Designing an antibody Fv against an actinomycete homeodomain-like protein

The target is a homeodomain-like domain-containing protein from Actinomycetes: MSDADLSARIRSADPAVGLRAVGALHRLAEQVEAVHVELARAEGWSWEQIGDALGVSRQSIHAKYGKGR

The starting Fv, numbered sequentially along each chain: VH: QVQLEQSGAEVKKPGSSVKVSCKASGPFSDYNVISWVRQAPGQGLEWMGRIITVKDKPNYAQKFQGRVTFTADKSTATSYMELRSLKSEDTAVYYCARFYYLPDGTPVDVWGLGTTVTVSS VL: DIVMTQSPLSLPVIPGEPASISCRSSQSLLDSDGDNALDWYLQKPGQSPQLLIYLVSNRASGVPDRFSGSGSGTDFTLTISRVEAEDVGVYYCLQHLQFASLTFGGGTKLEIK

Predicted complex (target, then binder):
């Protein structure tokens, strides 16, 4: 599914189409996040730096990827 | 989801070079960190280094510094390990591997099947 | 470089009995986030290595709960509560404290008596 195709669906007058598009956006965002977390960790970023970049707390991002202890 | 396919076995003479390929598949396969690990017959695992493929940014283990080069071709999602000035001690299985996260944050690793390199006179 | 020392080198075990594998590092593996950067891998005969335990004590997906890990700082242990025949292979610890410098332990070969 292309970026242009998804963009058209979020503006659909049919809420079934629009809600499915919101679901697709969430899945895409999580996928892109996981890729960049991998890259950031590979470059020595702390969980605090990753959280700051994502606009979330260090605790939140560490719990998701670091299995918090 | 991610799979790593390695090139076939190689037989080399001492003093020559070998170049092993590792093709990644799956989503964002051109945005990864590929590690190279070798294992001589009957011996343990030895980390050789890694490359951040999208940045073409390698780091090498000290033992291999100066003898190994990692490169990446983003257009084909393929990473390469070249080992120069081969010696009989370089006879080993050479693995590529990637540690990554699933979208839910769960860590996963994937390894290629290995490429046997035999160095003999 | 951080040196990783595993013991024992060979571990023959009777099926159903526990097994314990030690890994020691030449320096603390505690990172700035409070995690100990120590993983365990299993290489079954004829196979590529596979992740078993990450960050000391977290089981990778599909790993049975008879596998557990413990330790901190420089001293780490992998424990198998009841060894099964499928557990045979070579176990490796891996330190990844420094993002660009990783080290495997020398390996522990687990065998069925």
């Amino acid at each position: 599914m292309s970026d242009a195709d998804l963009s058209a669906r979020i503006r659909s007058a049919d809420p079934a189409v629009g809600l499915r598009a919101v679901g697709a956006l969430h899945r895409l965002a999580e996928q892109v996040e996981a890729v960049h977390v991998e890259l950031a960790r590979a470059e020595g970023w702390s969980w605090e730096q990753i959280g700051d970049a994502l606009g979330v707390s260090r605790q939140s991002i560490h719990a998701k990827y670091g299995k918090g202890r | 989801q991610v799979q790593l396919e390695q090139s076939g076995a190689e037989v080399k003479k001492p003093g020559s070079s070998v170049k092993v390929s590792c093709k990644a598949s799956g989503p964002f396969s051109d945005y990864n960190v590929i590690s190279w690990v070798r294992q001589a017959p009957g011996q343990g695992l030895e980390w050789m280094g890694r490359i951040i493929t999208v940045k073409d940014k390698p780091n090498y283990a000290q033992k291999f510094q100066g003898r190994v080069t990692f490169t990446a071709d983003k257009s084909t999602a393929t990473s390469y390990m070249e080992l120069r000035s081969l010696k009989s001690e370089d006879t080993a299985v050479y693995y590529c591997a990637r540690f990554y996260y699933l979208p839910d944050g769960t860590p996963v690793d994937v390894w290629g099947l290995g490429t046997t390199v035999t160095v003999s006179s | 470089d951080i040196v990783m020392t595993q013991s024992p080198l060979s571990l023959p075990v009777i099926p159903g009995e526990p097994a314990s594998i030690s890994c020691r590092s030449s320096q603390s593996l505690l990172d700035s986030d409070g995690d100990n950067a120590l993983d365990w891998y299993l290489q079954k005969p004829g196979q590529s290595p596979q992740l078993l335990i990450y960050l000391v004590s977290n089981r990778a997906s599909g790993v049975p709960d008879r596998f557990s890990g413990s330790g901190s700082g420089t001293d780490f242990t992998l424990t198998i509560s009841r060894v099964e025949a499928e557990d045979v292979g070579v176990y490796y610890c891996l330190q990844h404290l420094q993002f660009a410098s990783l080290t495997f332990g020398g390996g522990t070969k687990l065998e069925i008596k």

All structures and outcomes here are computed, with each effect judged by comparing predicted interfaces, and none is measured.

What does VH I52Y do to the starting design? The variant is predicted to bind more weakly. In CDR-H2, isoleucine rests against the target's A42 and E43, while with tyrosine the complex cannot be placed reliably. The larger ring may not fit so close to the target's helix.

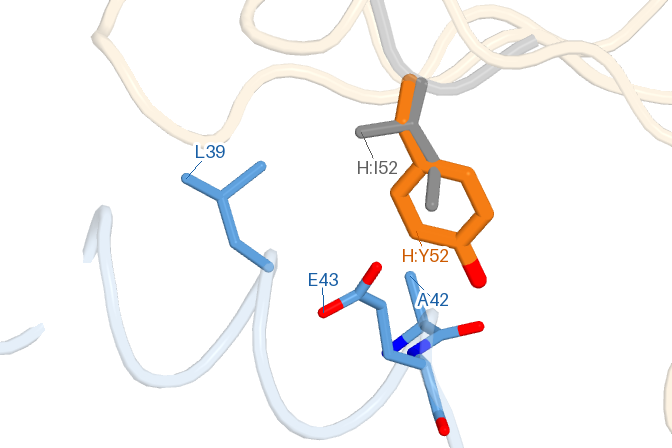
VH I52Y laid onto the earlier pose near target L39, A42 and E43, with the old side chain gray, the new one orange and target residues blue. Here and below, any dashes link polar atoms that lie close in one sampled model; the text counts only contacts that most of the models share.

How does VH Y101F fare in CDR-H3? It ranks about the same. Phenylalanine keeps the tyrosine's contacts with target V37, E38 and Y65, so the hydroxyl seems dispensable in this design. A salt bridge from VL D33 to target R41 disappears at no evident cost. The starting design remains the current lead.

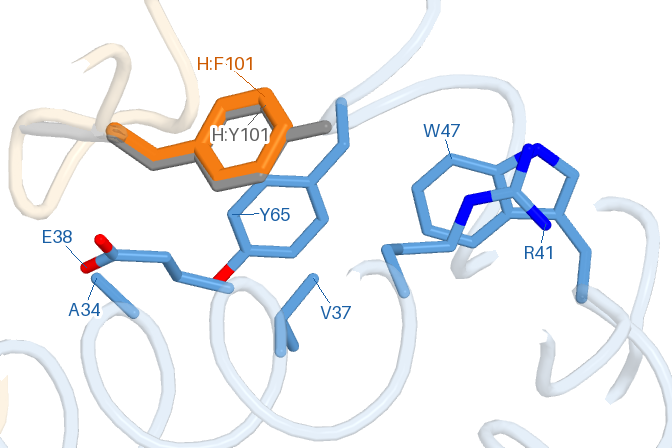
VH Y101F with target V37, E38, R41 and Y65.

What about VH Y101K at the same position? It is a poorer predicted binder, and no dependable pose emerges. A flexible, charged lysine probably cannot replace a flat ring against the hydrophobic surfaces of target V37 and Y65.

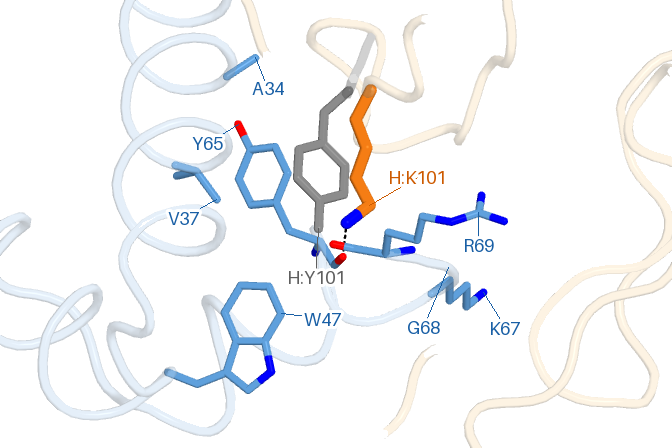
VH Y101K with target V37, W47 and Y65.

What happens when VH V33K and VL F99N are combined? The pair ranks far worse. VH V33, in CDR-H1, touches target A42 and hydrogen-bonds through its backbone to E38, while VL F99, in CDR-L3, covers target A42, E43 and G44. Making both polar may disrupt the packing around A42, but the variant's pose is uncertain and neither mutation can be blamed alone.

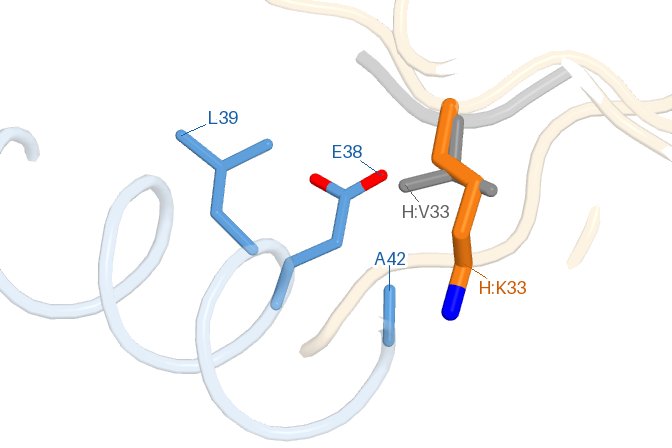
VH V33K laid onto the earlier pose near target E38, L39 and A42.

What does VL H96F/F99K bring to CDR-L3? This design is predicted to bind more tightly and becomes the current lead. VL H96 had no consistent contact, whereas phenylalanine lies against target R69, and aromatic rings often pair well with arginine. VL K99 keeps only A42 of the three target residues its predecessor covered, and it brings a positive charge near target R41. VH Y31 also gains contact with target V35. The new ring is a plausible source of the gain, but the trial does not separate the two mutations.

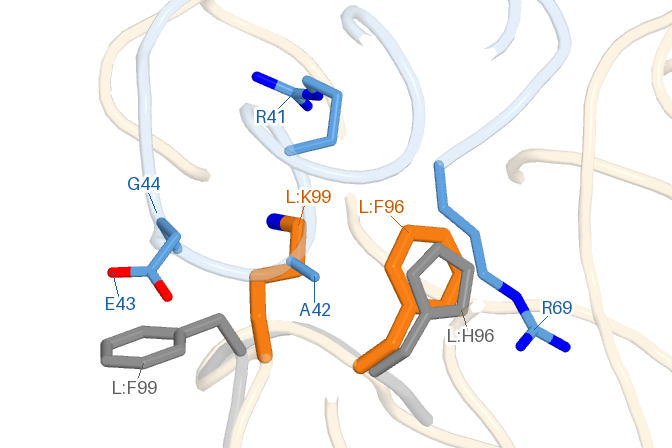
VL H96F/F99K with target R41, A42, E43, G44 and R69.

Does VL D33S in CDR-L1 change anything? The ranking is essentially unchanged, and the mutation is not kept. Aspartate forms salt bridges with target R41 and R58 and sits against W47, while serine only grazes W47. The contacts do not explain why this costs so little, though exposed salt bridges often contribute less than they appear to.

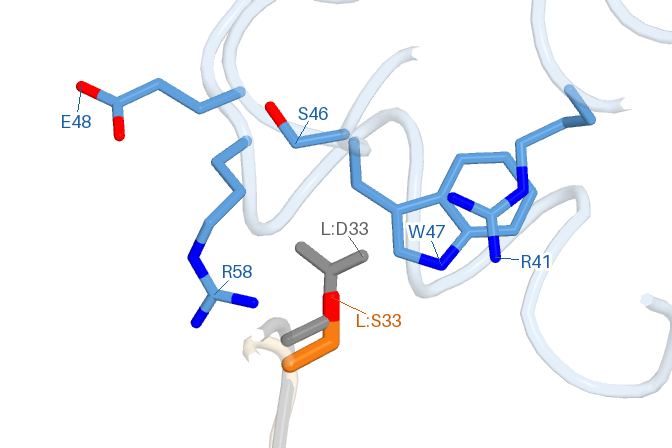
VL D33S with target R41, W47 and R58.

And VL D35T, in the same loop? It is predicted to bind more weakly. Aspartate hydrogen-bonds to target H62, whereas threonine finds no lasting partner. VL D33 also loses target W47 and VH F99 loses target G68, although VL Y54 picks up G68. The carboxylate may help hold the loop in place.

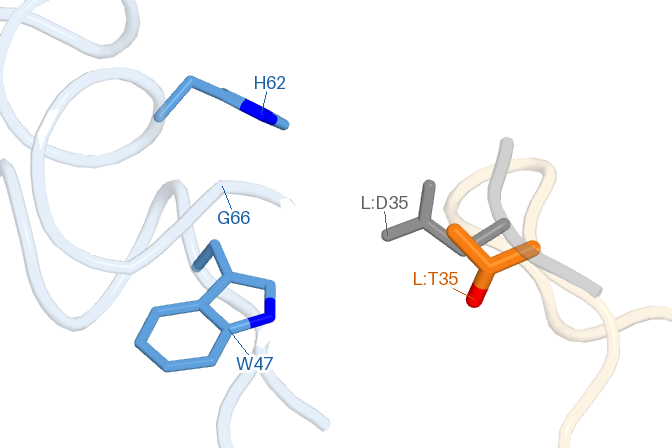
VL D35T with target W47, H62 and G66.

What is the effect of VH P103Y in CDR-H3? It ranks worse than the current lead. Tyrosine retains the proline's contact with target E30 and its backbone hydrogen bond to K64, but gives up Q31. The salt bridge between VL D33 and target R41 goes too. Proline's compact, rigid ring may shape the loop better for this surface.

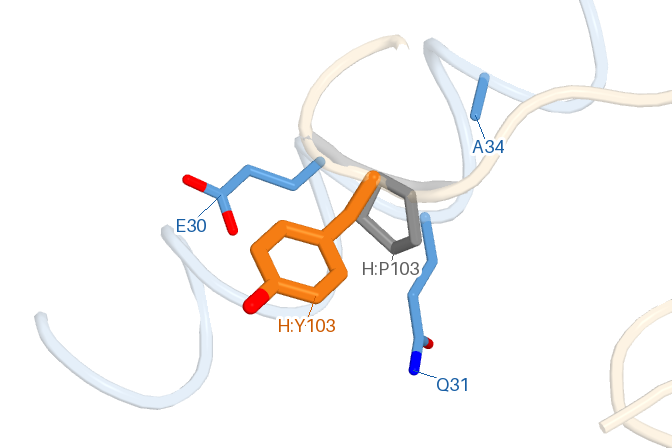
VH P103Y with target E30, Q31 and A34.

How does VH Y101H compare with the current lead? It is a much poorer predicted binder. In the current lead, tyrosine touches target V37, E38, Y65 and G68 and hydrogen-bonds to the backbone of R69. Histidine keeps Y65 and G68 and bonds to the Y65 backbone instead, leaving V37 and E38 behind. Since phenylalanine was tolerated earlier, the site seems to need a larger, more hydrophobic ring than histidine offers.

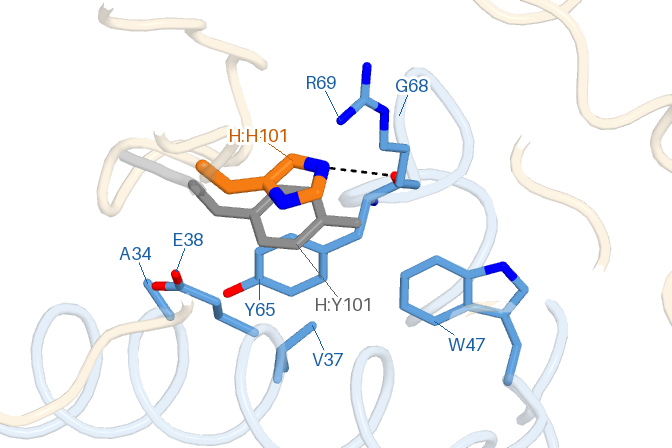
VH Y101H with target V37, E38, Y65, G68 and R69.

What comes of VH D104Q together with VL D33L? The variant ranks far worse and has no trustworthy pose. VH D104, in CDR-H3, only skims target K64, while VL D33 pairs with target R41 and R58. Removing two negative charges may weaken attraction to this basic surface. Serine was tolerated at VL 33, however, so losing that charge alone is an unlikely explanation. Leucine's hydrophobic bulk or the VH mutation could be responsible.

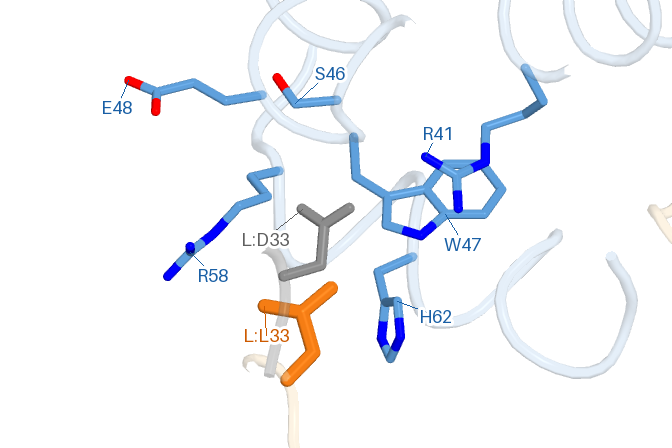
VL D33L with target R41, W47 and R58.

What does VL L55V do in CDR-L2? It is a better predicted binder and becomes the current lead. Leucine lay against target K67, and the shorter valine meets G68. VL N58 gains a hydrogen bond to the target's K67 backbone, VL Y54 reaches G68 and VL D35 settles against H62. In exchange, VH I52 loses target A42, and VH Y101 loses G68 and its bond to R69. A smaller side chain may let the target's C-terminal tail sit closer to VL.

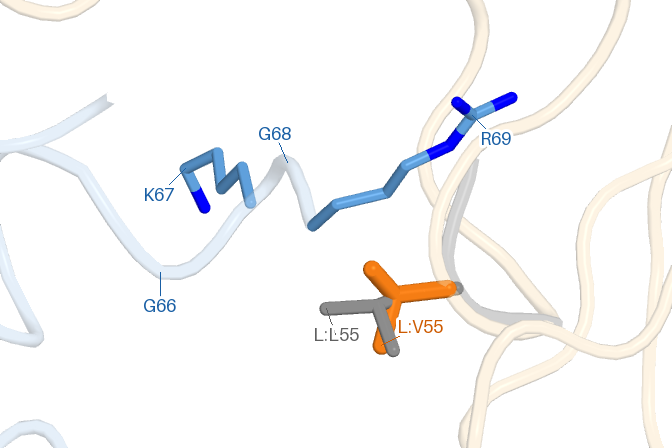
VL L55V with target G66, K67, G68 and R69.

And VL Y54L, in the adjoining framework? It is predicted to bind more tightly and takes over as the current lead. Tyrosine pressed against target G68, but leucine only brushes K67 and G68, and VL D35 loses its packing against target H62. The contacts do not account for the gain, though less bulk may again suit the tail.

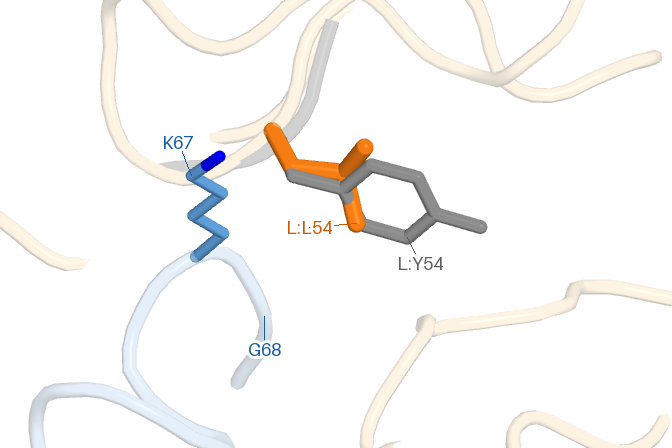
VL Y54L with target K67 and G68.

How does the double mutation VH Y31W/G105Y turn out? It ranks worse. In CDR-H1, tryptophan extends the tyrosine's contact with target V35 to H36 and L39. In CDR-H3, where glycine scarcely reached target K64 and Y65, tyrosine lies against both and hydrogen-bonds to K64. Yet VH P103 loses its backbone bond to K64. The added contacts may come at the price of a distorted loop, though neither mutation is tested alone.

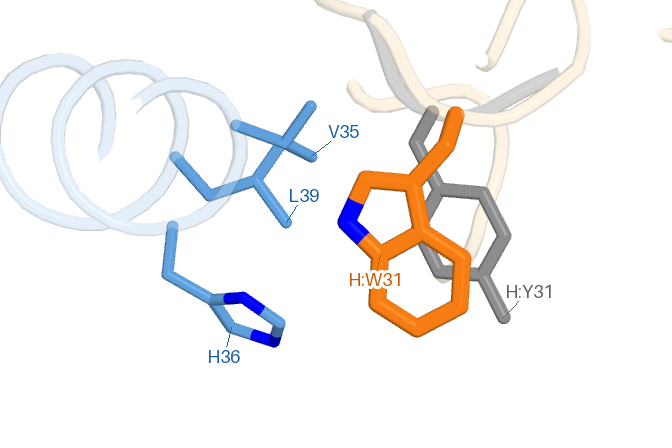
VH Y31W with target V35, H36 and L39.

What about VH G105D by itself? It is predicted to bind much more weakly. Aspartate makes only a glancing contact with target K67, and the interface shifts. VH Y101 gains target R41, G68 and R69, but VH V33 loses its backbone bond to target E38, VH F99 loses G68 and VH P103 loses E30. Both designs that replace this glycine do worse, suggesting that the loop needs its small size or backbone freedom.

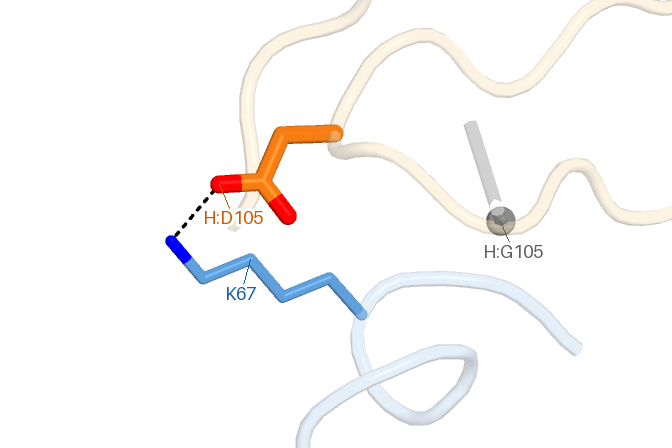
VH G105D near target K67, with the old binder laid onto the new pose.

Does VH F99V in CDR-H3 make a difference? It ranks level with the current lead and is not adopted. Phenylalanine touches target G68 and R69, and valine keeps only R69. VH Y101 takes up G68 and VH V33 adds packing against target E38, which may compensate for the missing ring.

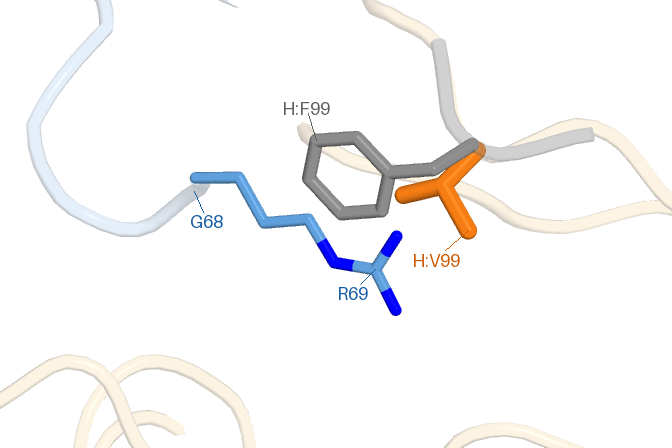
VH F99V with target G68 and R69.

What follows from VH N32F in CDR-H1? Predicted binding stays about the same, so the current lead stands. Asparagine sits at the fringe of target E38 and L39, and phenylalanine merely grazes E38. VL L54 gains contact with target G68, but the new ring itself seems to find little surface to cover.

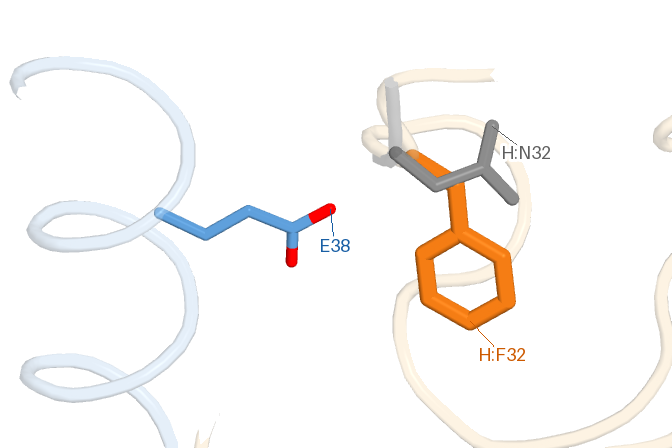
VH N32F with target E38.

How does VH Y101L fare alongside VL D33N? The pair is a poorer predicted binder. Leucine keeps target V37, E38 and Y65 but lacks the hydrogen bond to the R69 backbone, which tyrosine has regained in the current lead. Asparagine retains contact with target W47 but loses the R41 salt bridge, the S46 contact and a bond to the W47 backbone. VH V33 also slips off target A42. Given the earlier tolerance of VL S33, losing the aromatic ring is a reasonable suspect, but the mutations are not separated.

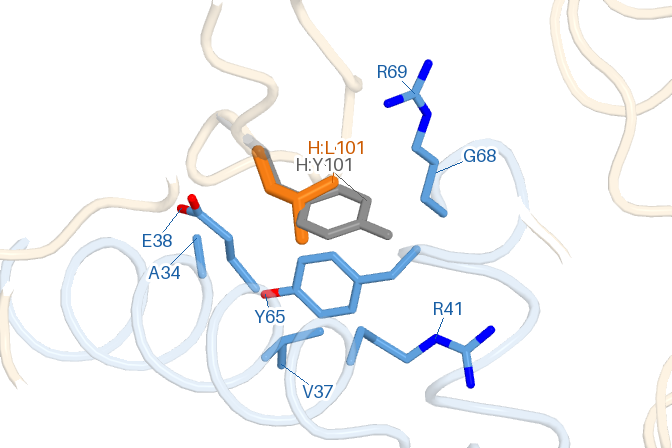
VH Y101L with target V37, E38, R41, Y65 and R69.

The best design overall carries VL Y54L/L55V/H96F/F99K with VH unchanged. It ranks far better than the start, and its interface is predicted with confidence.

Its sequence is: VH: QVQLEQSGAEVKKPGSSVKVSCKASGPFSDYNVISWVRQAPGQGLEWMGRIITVKDKPNYAQKFQGRVTFTADKSTATSYMELRSLKSEDTAVYYCARFYYLPDGTPVDVWGLGTTVTVSS VL: DIVMTQSPLSLPVIPGEPASISCRSSQSLLDSDGDNALDWYLQKPGQSPQLLILVVSNRASGVPDRFSGSGSGTDFTLTISRVEAEDVGVYYCLQFLQKASLTFGGGTKLEIK

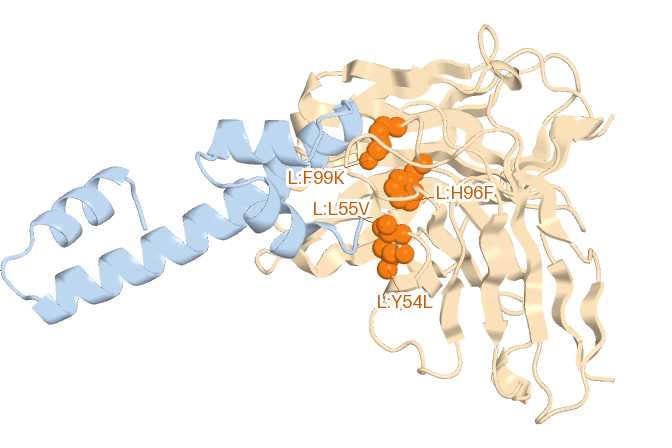
The final complex, with the target pale blue, the binder pale orange and the side chains that differ from the start as orange spheres.

So what does this target want from a binder? Along its helix from E30 to E43, the predictions favor a large hydrophobic aromatic ring at VH 101 against target V37, E38 and Y65, with compact residues retained at VH I52, P103 and G105. In the final model, VH F28, Y31 and V54 cover target V35 and L39, VH V33 sits on A42, and VH R98, K55 and K57 pair with the acidic E38 and E43, though none of these is tested alone.

Around the target's tail, the predictions favor modest aliphatic side chains at VL 54 and 55 beside K67 and G68, and the VL F96/K99 pair at R69, which VL D39 and Y41 also engage. Aspartate is preferred over threonine at VL 35, facing target H62, while VL 33, VH 32 and VH 99 allow some variation. The predictions disfavor lysine or histidine at VH 101, tyrosine at VH 52 or 103, and replacing VH G105, and they do not reward added contacts for their own sake.